The target is a bacterial DUF4160 domain-containing protein: MPAITRFRGLNIGIYTADHRPAHVHVEGAGLLIVFYLNCWTGPVAIRESYGANSKTEKQVANFLNENLQLLCTAWENFHGDPT

The starting binder is an antibody Fv: VH: QVQLVQSGAEVKKPGSSVKVSCKASGGTSKNYLVGWVRQAPGQGLEWVGSVIPSKGIINYARKFQGRVTITADKSSNIAYMELTSLRFEDTAVYYCARNTGPGDPDGPGGGYTDFDVWGQGTTVTVSS VL: QSALTQPPSASGSPGQSVTISCTGTYNDIGATNSVSWYQQHAGKVPKLMIFEVSQRASGVPDRFSGSKSGNTASLTVSGLQAEDEADYYCSSFDVEEKEWVFGGGTKLTVL

Modelled complex:
């Protein structure tokens, strides 16, 4: 999984063999969260979450929303239209 | 192309423990979730817990917290579910199931949300 | 609370359409698109039919379709055939409890 960006030691990436709807994987520190991006306007939404508490989920979601253009462009580069 | 083969049927007494194994063969994904789902006679499906072996992430349904232990041996591609302090209502068929995982060209491509491969089931009967 | 509610039975005649509902809460159906549907024939293991609300699994005919509105997901079987007689289960991820949850199941009878 190529990492698109990082947040507090967590890798945020997109798998190259993946499907719509547009989403990112957040991995590291014993956790895995999958967020729908809801491109291009957001807000991101949790699809599934393992090993993370609510505080971490909110902090990551805020970061993803602030970087939504970057993440949606990255998805589009790998998989085409993210909507 | 992934196949899941489970250990054989078990007959147990109340208060004892059972450990069910699930061996995977085939497939190329390294990032998969093994889920455990049970079905009591004439009843519906019930999630017990899961493991993501590549990440060491384990989740249990609240109903089973404290009685269930789920583990995985990455080198052998075997996952285990152990249920302790068995009760009569634990009589069920126990399934292992998995997705093919993210980034698998043979998988659904969505992440860990769907169980597209199921083991044959292991019948656990709790009787005195 | 996290349990998904399905009607215990549904029926239709060959060629007709039947819709099976799956009602939950905001945290398991409304907030996420993780809804899946499983078919289980008597004595068989469950088979994934629909995932991510509306996506058909490989080999599933297009007469099976899924949707959701608010906190209710739906499976529609059109052009009903005898082999569609089975139990159907919905499932989803509860984002608050961090659990996978299943519906109680619906026995579909083809009349």
């Amino acid at each position: 999984m190529p990492a698109i960006t990082r947040f507090r030691g967590l890798n945020i990436g997109i798998y190259t063999a993946d499907h719509r709807p547009a989403h990112v994987h957040v991995e590291g520190a014993g956790l895995l969260i999958v967020f729908y991006l809801n491109c291009w306007t957001g807000p991101v939404a949790i699809r599934e979450s393992y090993g993370a508490n609510s505080k971490t989920e909110k902090q990551v979601a805020n970061f993803l929303n602030e970087n939504l253009q970057l993440l949606c462009t990255a998805w589009e580069n790998f998989h085409g239209d993210p909507t | 192309q992934v196949q899941l083969v489970q250990s054989g049927a078990e007959v147990k007494k109340p208060g004892s423990s059972v450990k069910v194994s699930c061996k995977a063969s085939g497939g190329t994904s390294k990032n998969y979730l093994v889920g455990w789902v049970r079905q009591a006679p004439g009843q519906g499906l019930e999630w017990v817990g899961s493991v993501i072996p590549s990440k060491g992430i384990i989740n249990y349904a609240r109903k089973f917290q404290g009685r269930v232990t789920i583990t995985a041996d990455k080198s052998s591609n075997i996952a285990y579910m152990e249920l302790t302090s068995l009760r009569f209502e634990d009589t069920a068929v126990y399934y292992c199931a998995r997705n093919t995982g993210p980034g698998d060209p043979d998988g659904p491509g969505g992440g860990y949300t769907d169980f597209d491969v199921w083991g044959q089931g292991t019948t656990v009967t709790v009787s005195s | 609370q996290s349990a998904l509610t399905q009607p215990p039975s549904a029926s239709g005649s060959p060629g007709q359409s039947v819709t099976i509902s799956c009602t939950g809460t905001y945290n398991d159906i409304g907030a996420t698109n993780s809804v899946s549907w499983y078919q289980q024939h008597a004595g068989k293991v469950p088979k994934l039919m629909i995932f991510e609300v509306s996506q058909r699994a490989s080999g599933v005919p297009d007469r099976f379709s899924g949707s959701k509105s608010g906190n209710t997901a739906s499976l529609t079987v059109s052009g009903l055939q005898a082999e569609d007689e089975a139990d159907y289960y919905c499932s989803s991820f509860d984002v608050e409890e961090k659990e996978w949850v299943f519906g109680g199941g619906t026995k579909l009878t083809v009349l």

The site centres on a target strand running from Ile46 to Tyr50, flanked by strand residues such as His25, Glu27, Leu32 and Tyr36, a loop around His19, and Glu57 on a helix. Binder residues are marked VH or VL and numbered sequentially along each chain; residues with no chain label are the target's. Every structure and outcome here is a computer prediction, untested by experiment. Each round makes swaps in the baseline, the best design so far.

The first round combines VH Leu33Pro, VH Tyr112Leu, VL Thr32Ile and VL Lys98Asp. For predicted binding, this is a large step backward, and the variant cannot be placed reliably. In the baseline, VH Leu33 rests on Tyr50, VH Tyr112 lies against Leu32, Glu48 and Tyr50, and VL Thr32 only grazes the target. VL Lys98 forms a salt bridge with Glu57, which aspartate would probably repel, but no single swap can be blamed.

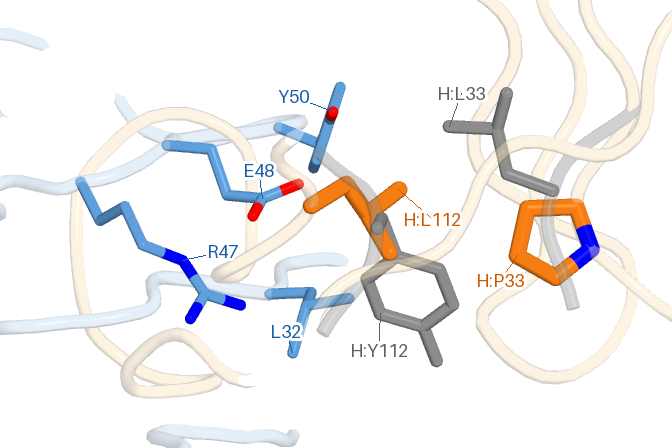
VH Tyr112Leu and Leu33Pro laid onto the baseline pose near Leu32, Arg47, Glu48 and Tyr50, with old side chains gray, new ones orange and target residues blue. Throughout, dashed lines are the polar contacts of just the one model drawn; some don't hold up in repeat predictions, and the text doesn't count them.

Next come VH Asn59Leu, VH Gly111Gln, VL Ser34Met and VL Val95Ser. Computationally, this binder compares very unfavorably with the baseline and finds no dependable pose. VL Ser34 normally hydrogen-bonds to the Arg47 backbone and VL Val95 leans on Ile46, while both VH positions skim the same strand. Larger side chains may crowd it, though the effects cannot be separated.

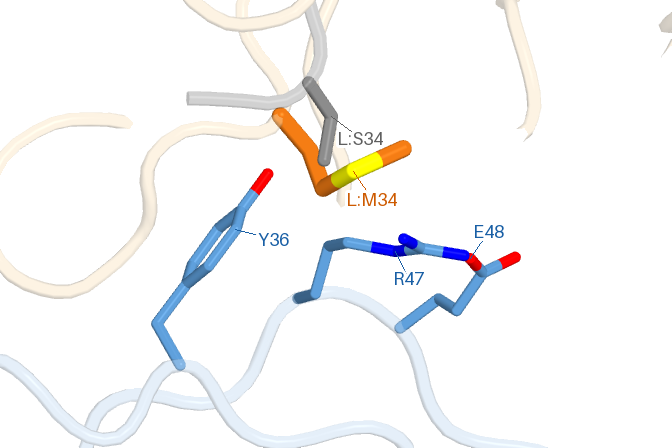
VL Ser34Met beside Tyr36, Arg47 and Glu48.

The VH Ile57Tyr variant is judged equivalent to the baseline in predicted binding. This CDR-H2 isoleucine touches Gly30, Leu31, Leu32 and Tyr50. Tyrosine gives up Leu32, reaches Gly51 and hydrogen-bonds to the backbone of Gly30 and Leu31. The trade appears even, and isoleucine stays.

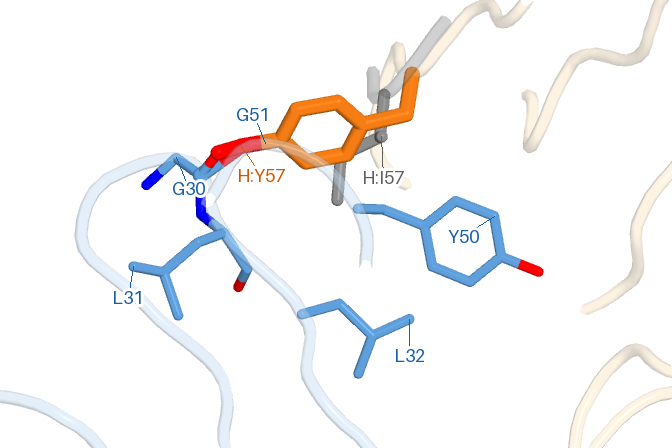
VH Ile57Tyr with Gly30, Leu31, Leu32, Tyr50 and Gly51.

With VH Ile52Leu, VH Gly110Thr and VL Phe93Leu, the binder is expected to bind far less strongly, and its position becomes uncertain. The original residues all meet the central strand: VH Ile52 at Tyr50, the VH Gly110 backbone at Arg47, and VL Phe93 at Glu48. Reshaping a side chain, stiffening CDR-H3 or removing a ring could each spoil that fit.

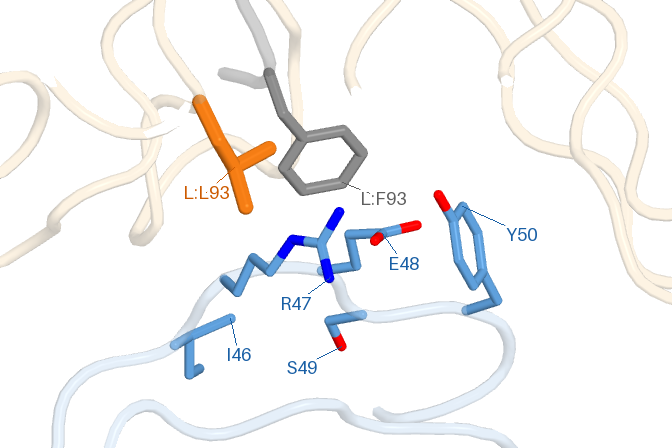
VL Phe93Leu along the strand from Ile46 to Tyr50.

In modelled binding, the trio VH Lys55Val, VH Pro105Thr and VH Gly109Ser is neither a gain nor a loss, and it is set aside. Valine exchanges the lysine's salt bridge with Glu27 for nonpolar contact with Leu32. VH Thr105 newly brushes Ala17, VH Ser109 stays marginal at Asp18 and His19, and VL Phe93 picks up Tyr50. That salt bridge thus looks replaceable.

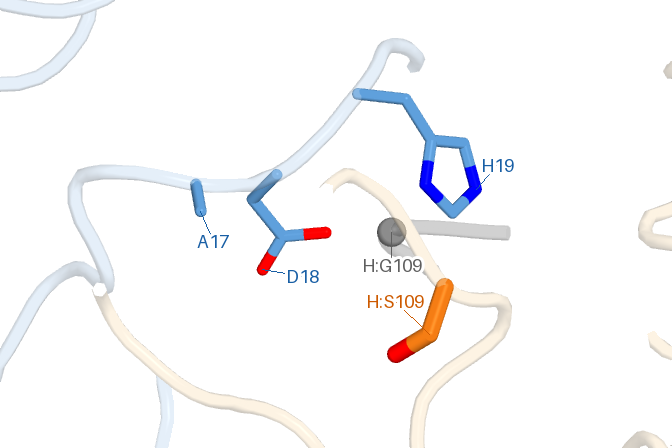
VH Gly109Ser near Ala17, Asp18 and His19.

The binder carrying VH Leu33Phe, VH Ile52Leu and VL Phe93Ile is computed to bind much less favorably, with no trustworthy placement. The two VH residues normally nestle against Tyr50, and VL Phe93 against Glu48. As in the fourth round, VH 52 and VL 93 change together, so both are suspects.

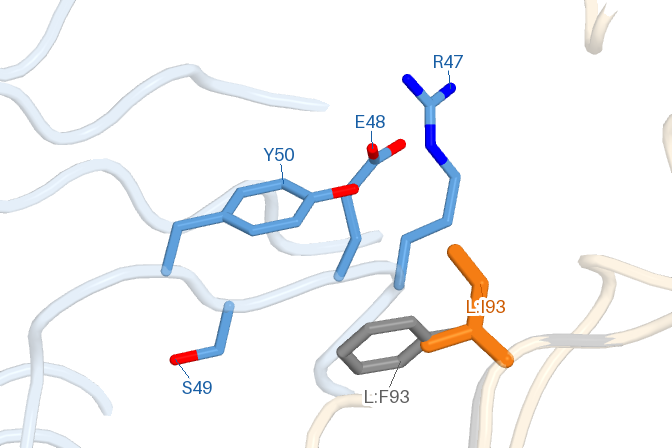
VL Phe93Ile laid onto the baseline pose by Arg47, Glu48, Ser49 and Tyr50.

The VH Tyr112Phe variant is predicted to bind about as well as the baseline. Phenylalanine keeps the contacts with Leu32, Glu48 and Tyr50 and the backbone hydrogen bond to Glu48. Ring and main chain seem to do the work here, with little help from the hydroxyl. Tyrosine remains.

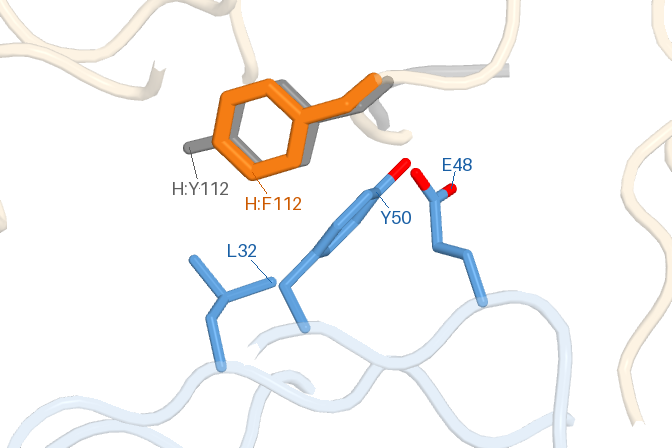
VH Tyr112Phe among Leu32, Glu48 and Tyr50.

Edited by VL Lys98Thr, the binder is expected to hold the target far more weakly, and no reliable complex emerges. This CDR-L3 lysine lies along Ser49 and pairs with Glu57. Threonine has neither its reach nor its charge. The loss of this lysine could alone account for the first round's result.

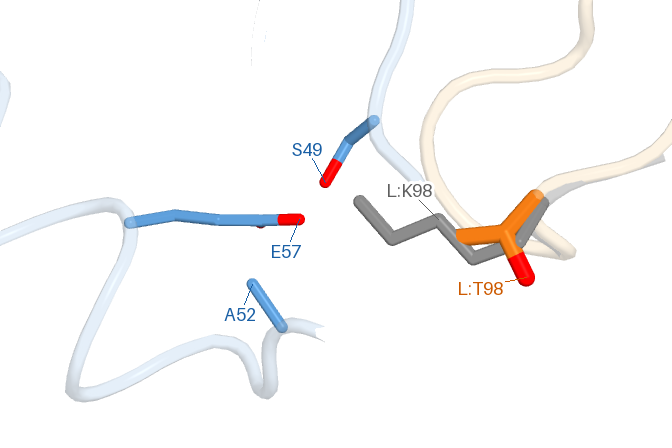
VL Lys98Thr laid onto the baseline pose near Ser49, Ala52 and Glu57.

Together, VH Thr113Trp, VL Thr32Asn and VL Gln55Ile are an improvement in predicted binding, and all three enter the baseline. Tryptophan touches Glu48, as threonine did. VL Asn32 turns a glancing contact into a closer one with Arg47, hydrogen-bonding to its backbone, and VL Ile55 comes just within reach of His19 and Arg20. Elsewhere, VH Asp114 gains a salt bridge with Arg47, VL Glu52 meets Pro21 and VL Phe93 meets Tyr50. A firmer hold on Arg47 is a plausible cause, but the credit belongs to the set.

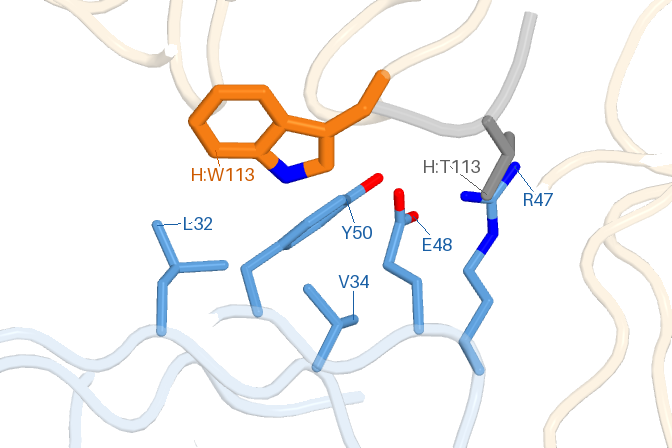
VH Thr113Trp with Leu32, Val34, Arg47, Glu48 and Tyr50.

Computationally, VH Trp113Ala binds comparably to the new baseline and is not kept. Alanine replaces the ring's contact with Glu48 by a backbone hydrogen bond. The VH Gly103 backbone bonds to Ala17, VL Glu52 reaches His19, and VL Asn32 loses its bond to Arg47 while meeting Tyr36. Tryptophan's bulk therefore seems unlikely to explain the previous gain.

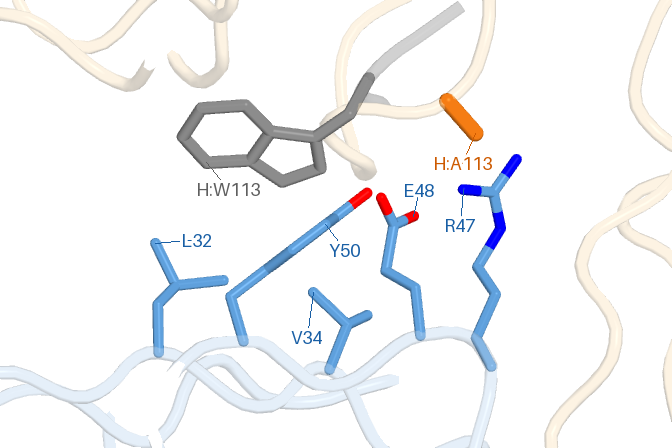
VH Trp113Ala with Leu32, Val34, Arg47, Glu48 and Tyr50.

Tested alone, VL Phe93Ile is judged far worse in predicted binding, and the pose is no longer credible. Phenylalanine spreads across Glu48, Ser49 and Tyr50, a stretch that a flat ring probably covers better than a branched aliphatic side chain. This fits both earlier variants that lacked the ring.

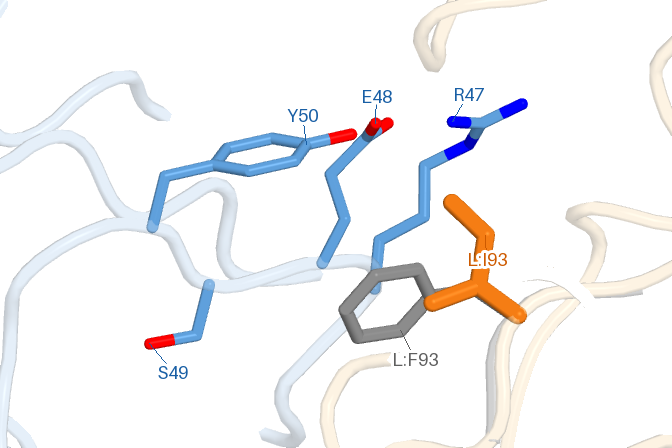
VL Phe93Ile laid onto the baseline pose against Arg47, Glu48, Ser49 and Tyr50.

With VL Ser34Ala, the binder is predicted to bind more strongly, and this becomes the baseline. By now the CDR-L1 serine touches Arg47 without its original hydrogen bond. Alanine keeps that contact and adds a backbone hydrogen bond to Tyr36. Shedding an unused hydroxyl may let the loop sit closer, and a tight space would also fit the result for the methionine-containing variant.

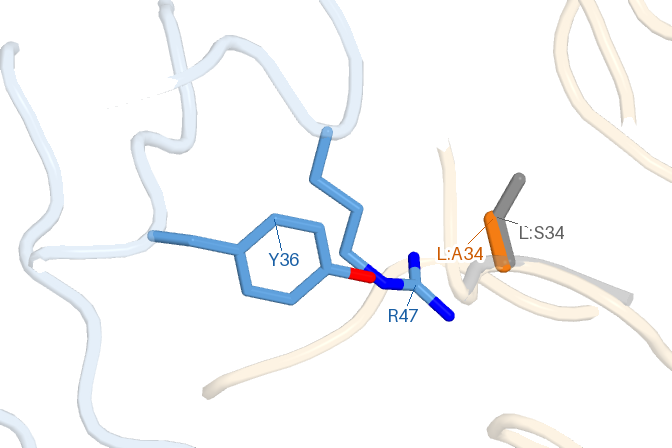
VL Ser34Ala beside Tyr36 and Arg47.

In terms of computed binding, the set VH Lys55Leu, VH Pro108Gly and VH Trp113Ser is a step backward. Leucine keeps Leu32 but forfeits the Glu27 salt bridge, while serine trades tryptophan's faint contacts for a hydrogen bond to Arg47. Glycine loses proline's light touch on His19, and VH Pro102 leaves Tyr15, although VL Lys98 regains Ser49. A floppier CDR-H3 is one possible, unproven explanation.

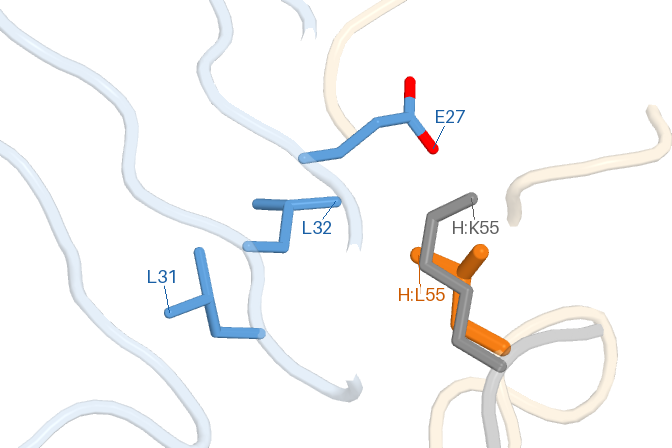
VH Lys55Leu near Glu27, Leu31 and Leu32.

The binder carrying VH Trp113Phe is modelled as comparable to the baseline, which stands. Phenylalanine settles against Leu32, Glu48 and Tyr50, where tryptophan only skirts the strand, but VL Asn33 loses its packing with Tyr36. As with alanine, side-chain size here seems to matter little.

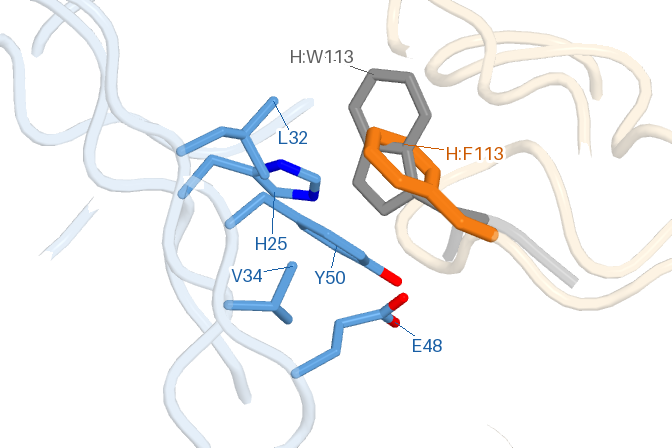
VH Trp113Phe with His25, Leu32, Val34, Glu48 and Tyr50.

The VL Lys98Ser variant is judged much worse in predicted binding and has no convincing placement. Like threonine, serine is short and neutral, and cannot reproduce the salt bridge with Glu57. That charge pair appears to anchor the complex.

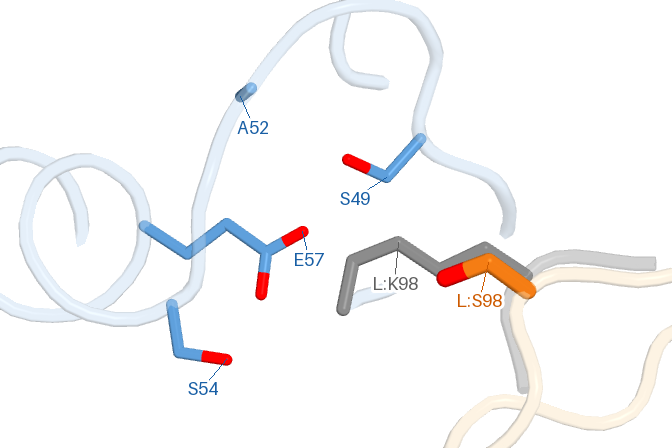
VL Lys98Ser laid onto the baseline pose near Ser49, Ala52, Ser54 and Glu57.

Edited by VL Asn32Pro, the binder is expected to bind less strongly. Asparagine hydrogen-bonds to Tyr36 and the Arg47 backbone, whereas proline, which has no hydrogen-bond donor, only rests on Ala45. Neighbouring VL Asn33 also lets go of Tyr36, suggesting that CDR-L1 is distorted, and VH Lys55 loses Leu32.

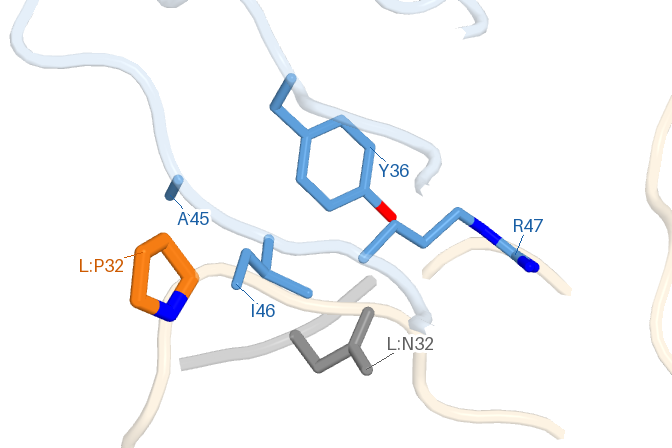
VL Asn32Pro with Tyr36, Ala45, Ile46 and Arg47.

The next round combines VH Lys55Leu, VH Trp113Ser, VL Asn32Thr and VL Trp100Leu. For predicted binding this is a large improvement, and all four are kept. VH Ser113 now hydrogen-bonds to Glu48 through both backbone and side chain. VH Leu55 stays on Leu32, while Glu27 finds a new hydrogen-bond partner in VH Asn31. VL Thr32 retains the hold on Arg47 but not the bond to Tyr36. VL Leu100 abandons tryptophan's contacts with Glu48 and Tyr50, and VH Tyr112 gains packing and a hydrogen bond with His25.

The same two VH swaps lost ground alongside VH Pro108Gly, so context matters. Removing VL Trp100 may give CDR-H3 room to reseat, but no variant isolates that effect.

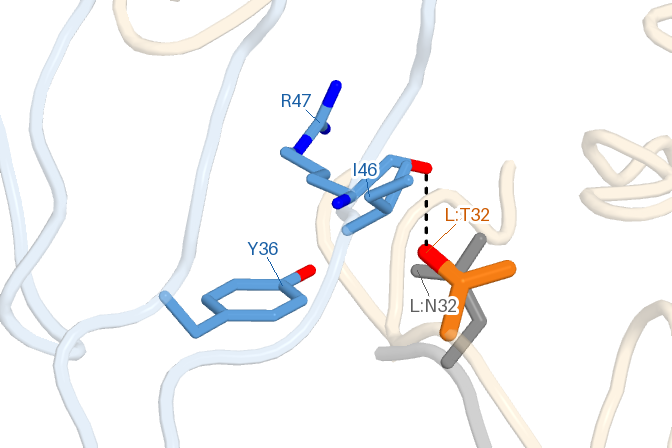
VL Asn32Thr beside Tyr36, Ile46 and Arg47.

This last variant is the overall best, predicted to bind far better than the start and with a confidently modelled interface. Its net changes are VH Lys55Leu, VH Thr113Ser, VL Ser34Ala, VL Gln55Ile and VL Trp100Leu, since VL 32 has returned to threonine.

Its sequence is: VH: QVQLVQSGAEVKKPGSSVKVSCKASGGTSKNYLVGWVRQAPGQGLEWVGSVIPSLGIINYARKFQGRVTITADKSSNIAYMELTSLRFEDTAVYYCARNTGPGDPDGPGGGYSDFDVWGQGTTVTVSS VL: QSALTQPPSASGSPGQSVTISCTGTYNDIGATNAVSWYQQHAGKVPKLMIFEVSIRASGVPDRFSGSKSGNTASLTVSGLQAEDEADYYCSSFDVEEKELVFGGGTKLTVL

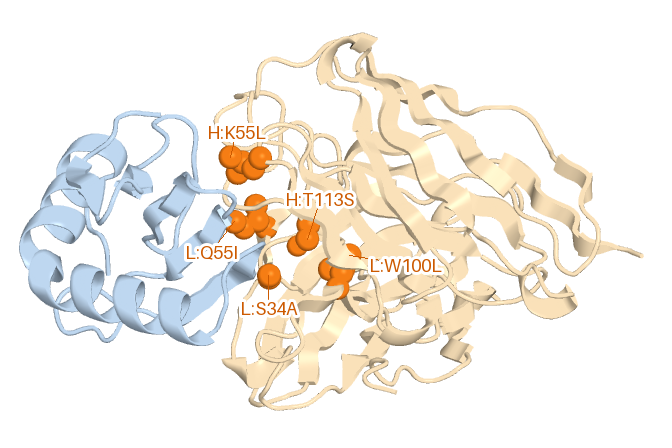
The whole final complex, with the target pale blue, the binder pale orange and side chains that differ from the start as orange spheres.

The predictions favor a binder that grips the strand from Arg47 to Tyr50 with both chains. The clearest requirements are lysine at VL 98, facing Glu57, and an aromatic ring at VL 93, over Glu48 to Tyr50. The best model also places an aromatic VH 112 against Leu32, Glu48 and Tyr50, and hydrophobic VH 33, 52, 55 and 57 on the patch formed by Leu31, Leu32 and Tyr50. Arg47 is met by acidic VH Asp114 and VL Glu52, by a small alanine at VL 34, and by threonine or asparagine at VL 32, which can bond to its backbone. VH 113 tolerates many sizes, with serine offering hydrogen bonds to Glu48, while the best design does without VH Lys55 and VL Trp100.

The predictions argue against short or acidic residues at VL 98, aliphatic ones at VL 93 and proline at VL 32. Bulk at VL 34, changes at VH 33 or 52, and swaps at VH 108, 110 or 111 deserve caution too, though they appear only in losing combinations.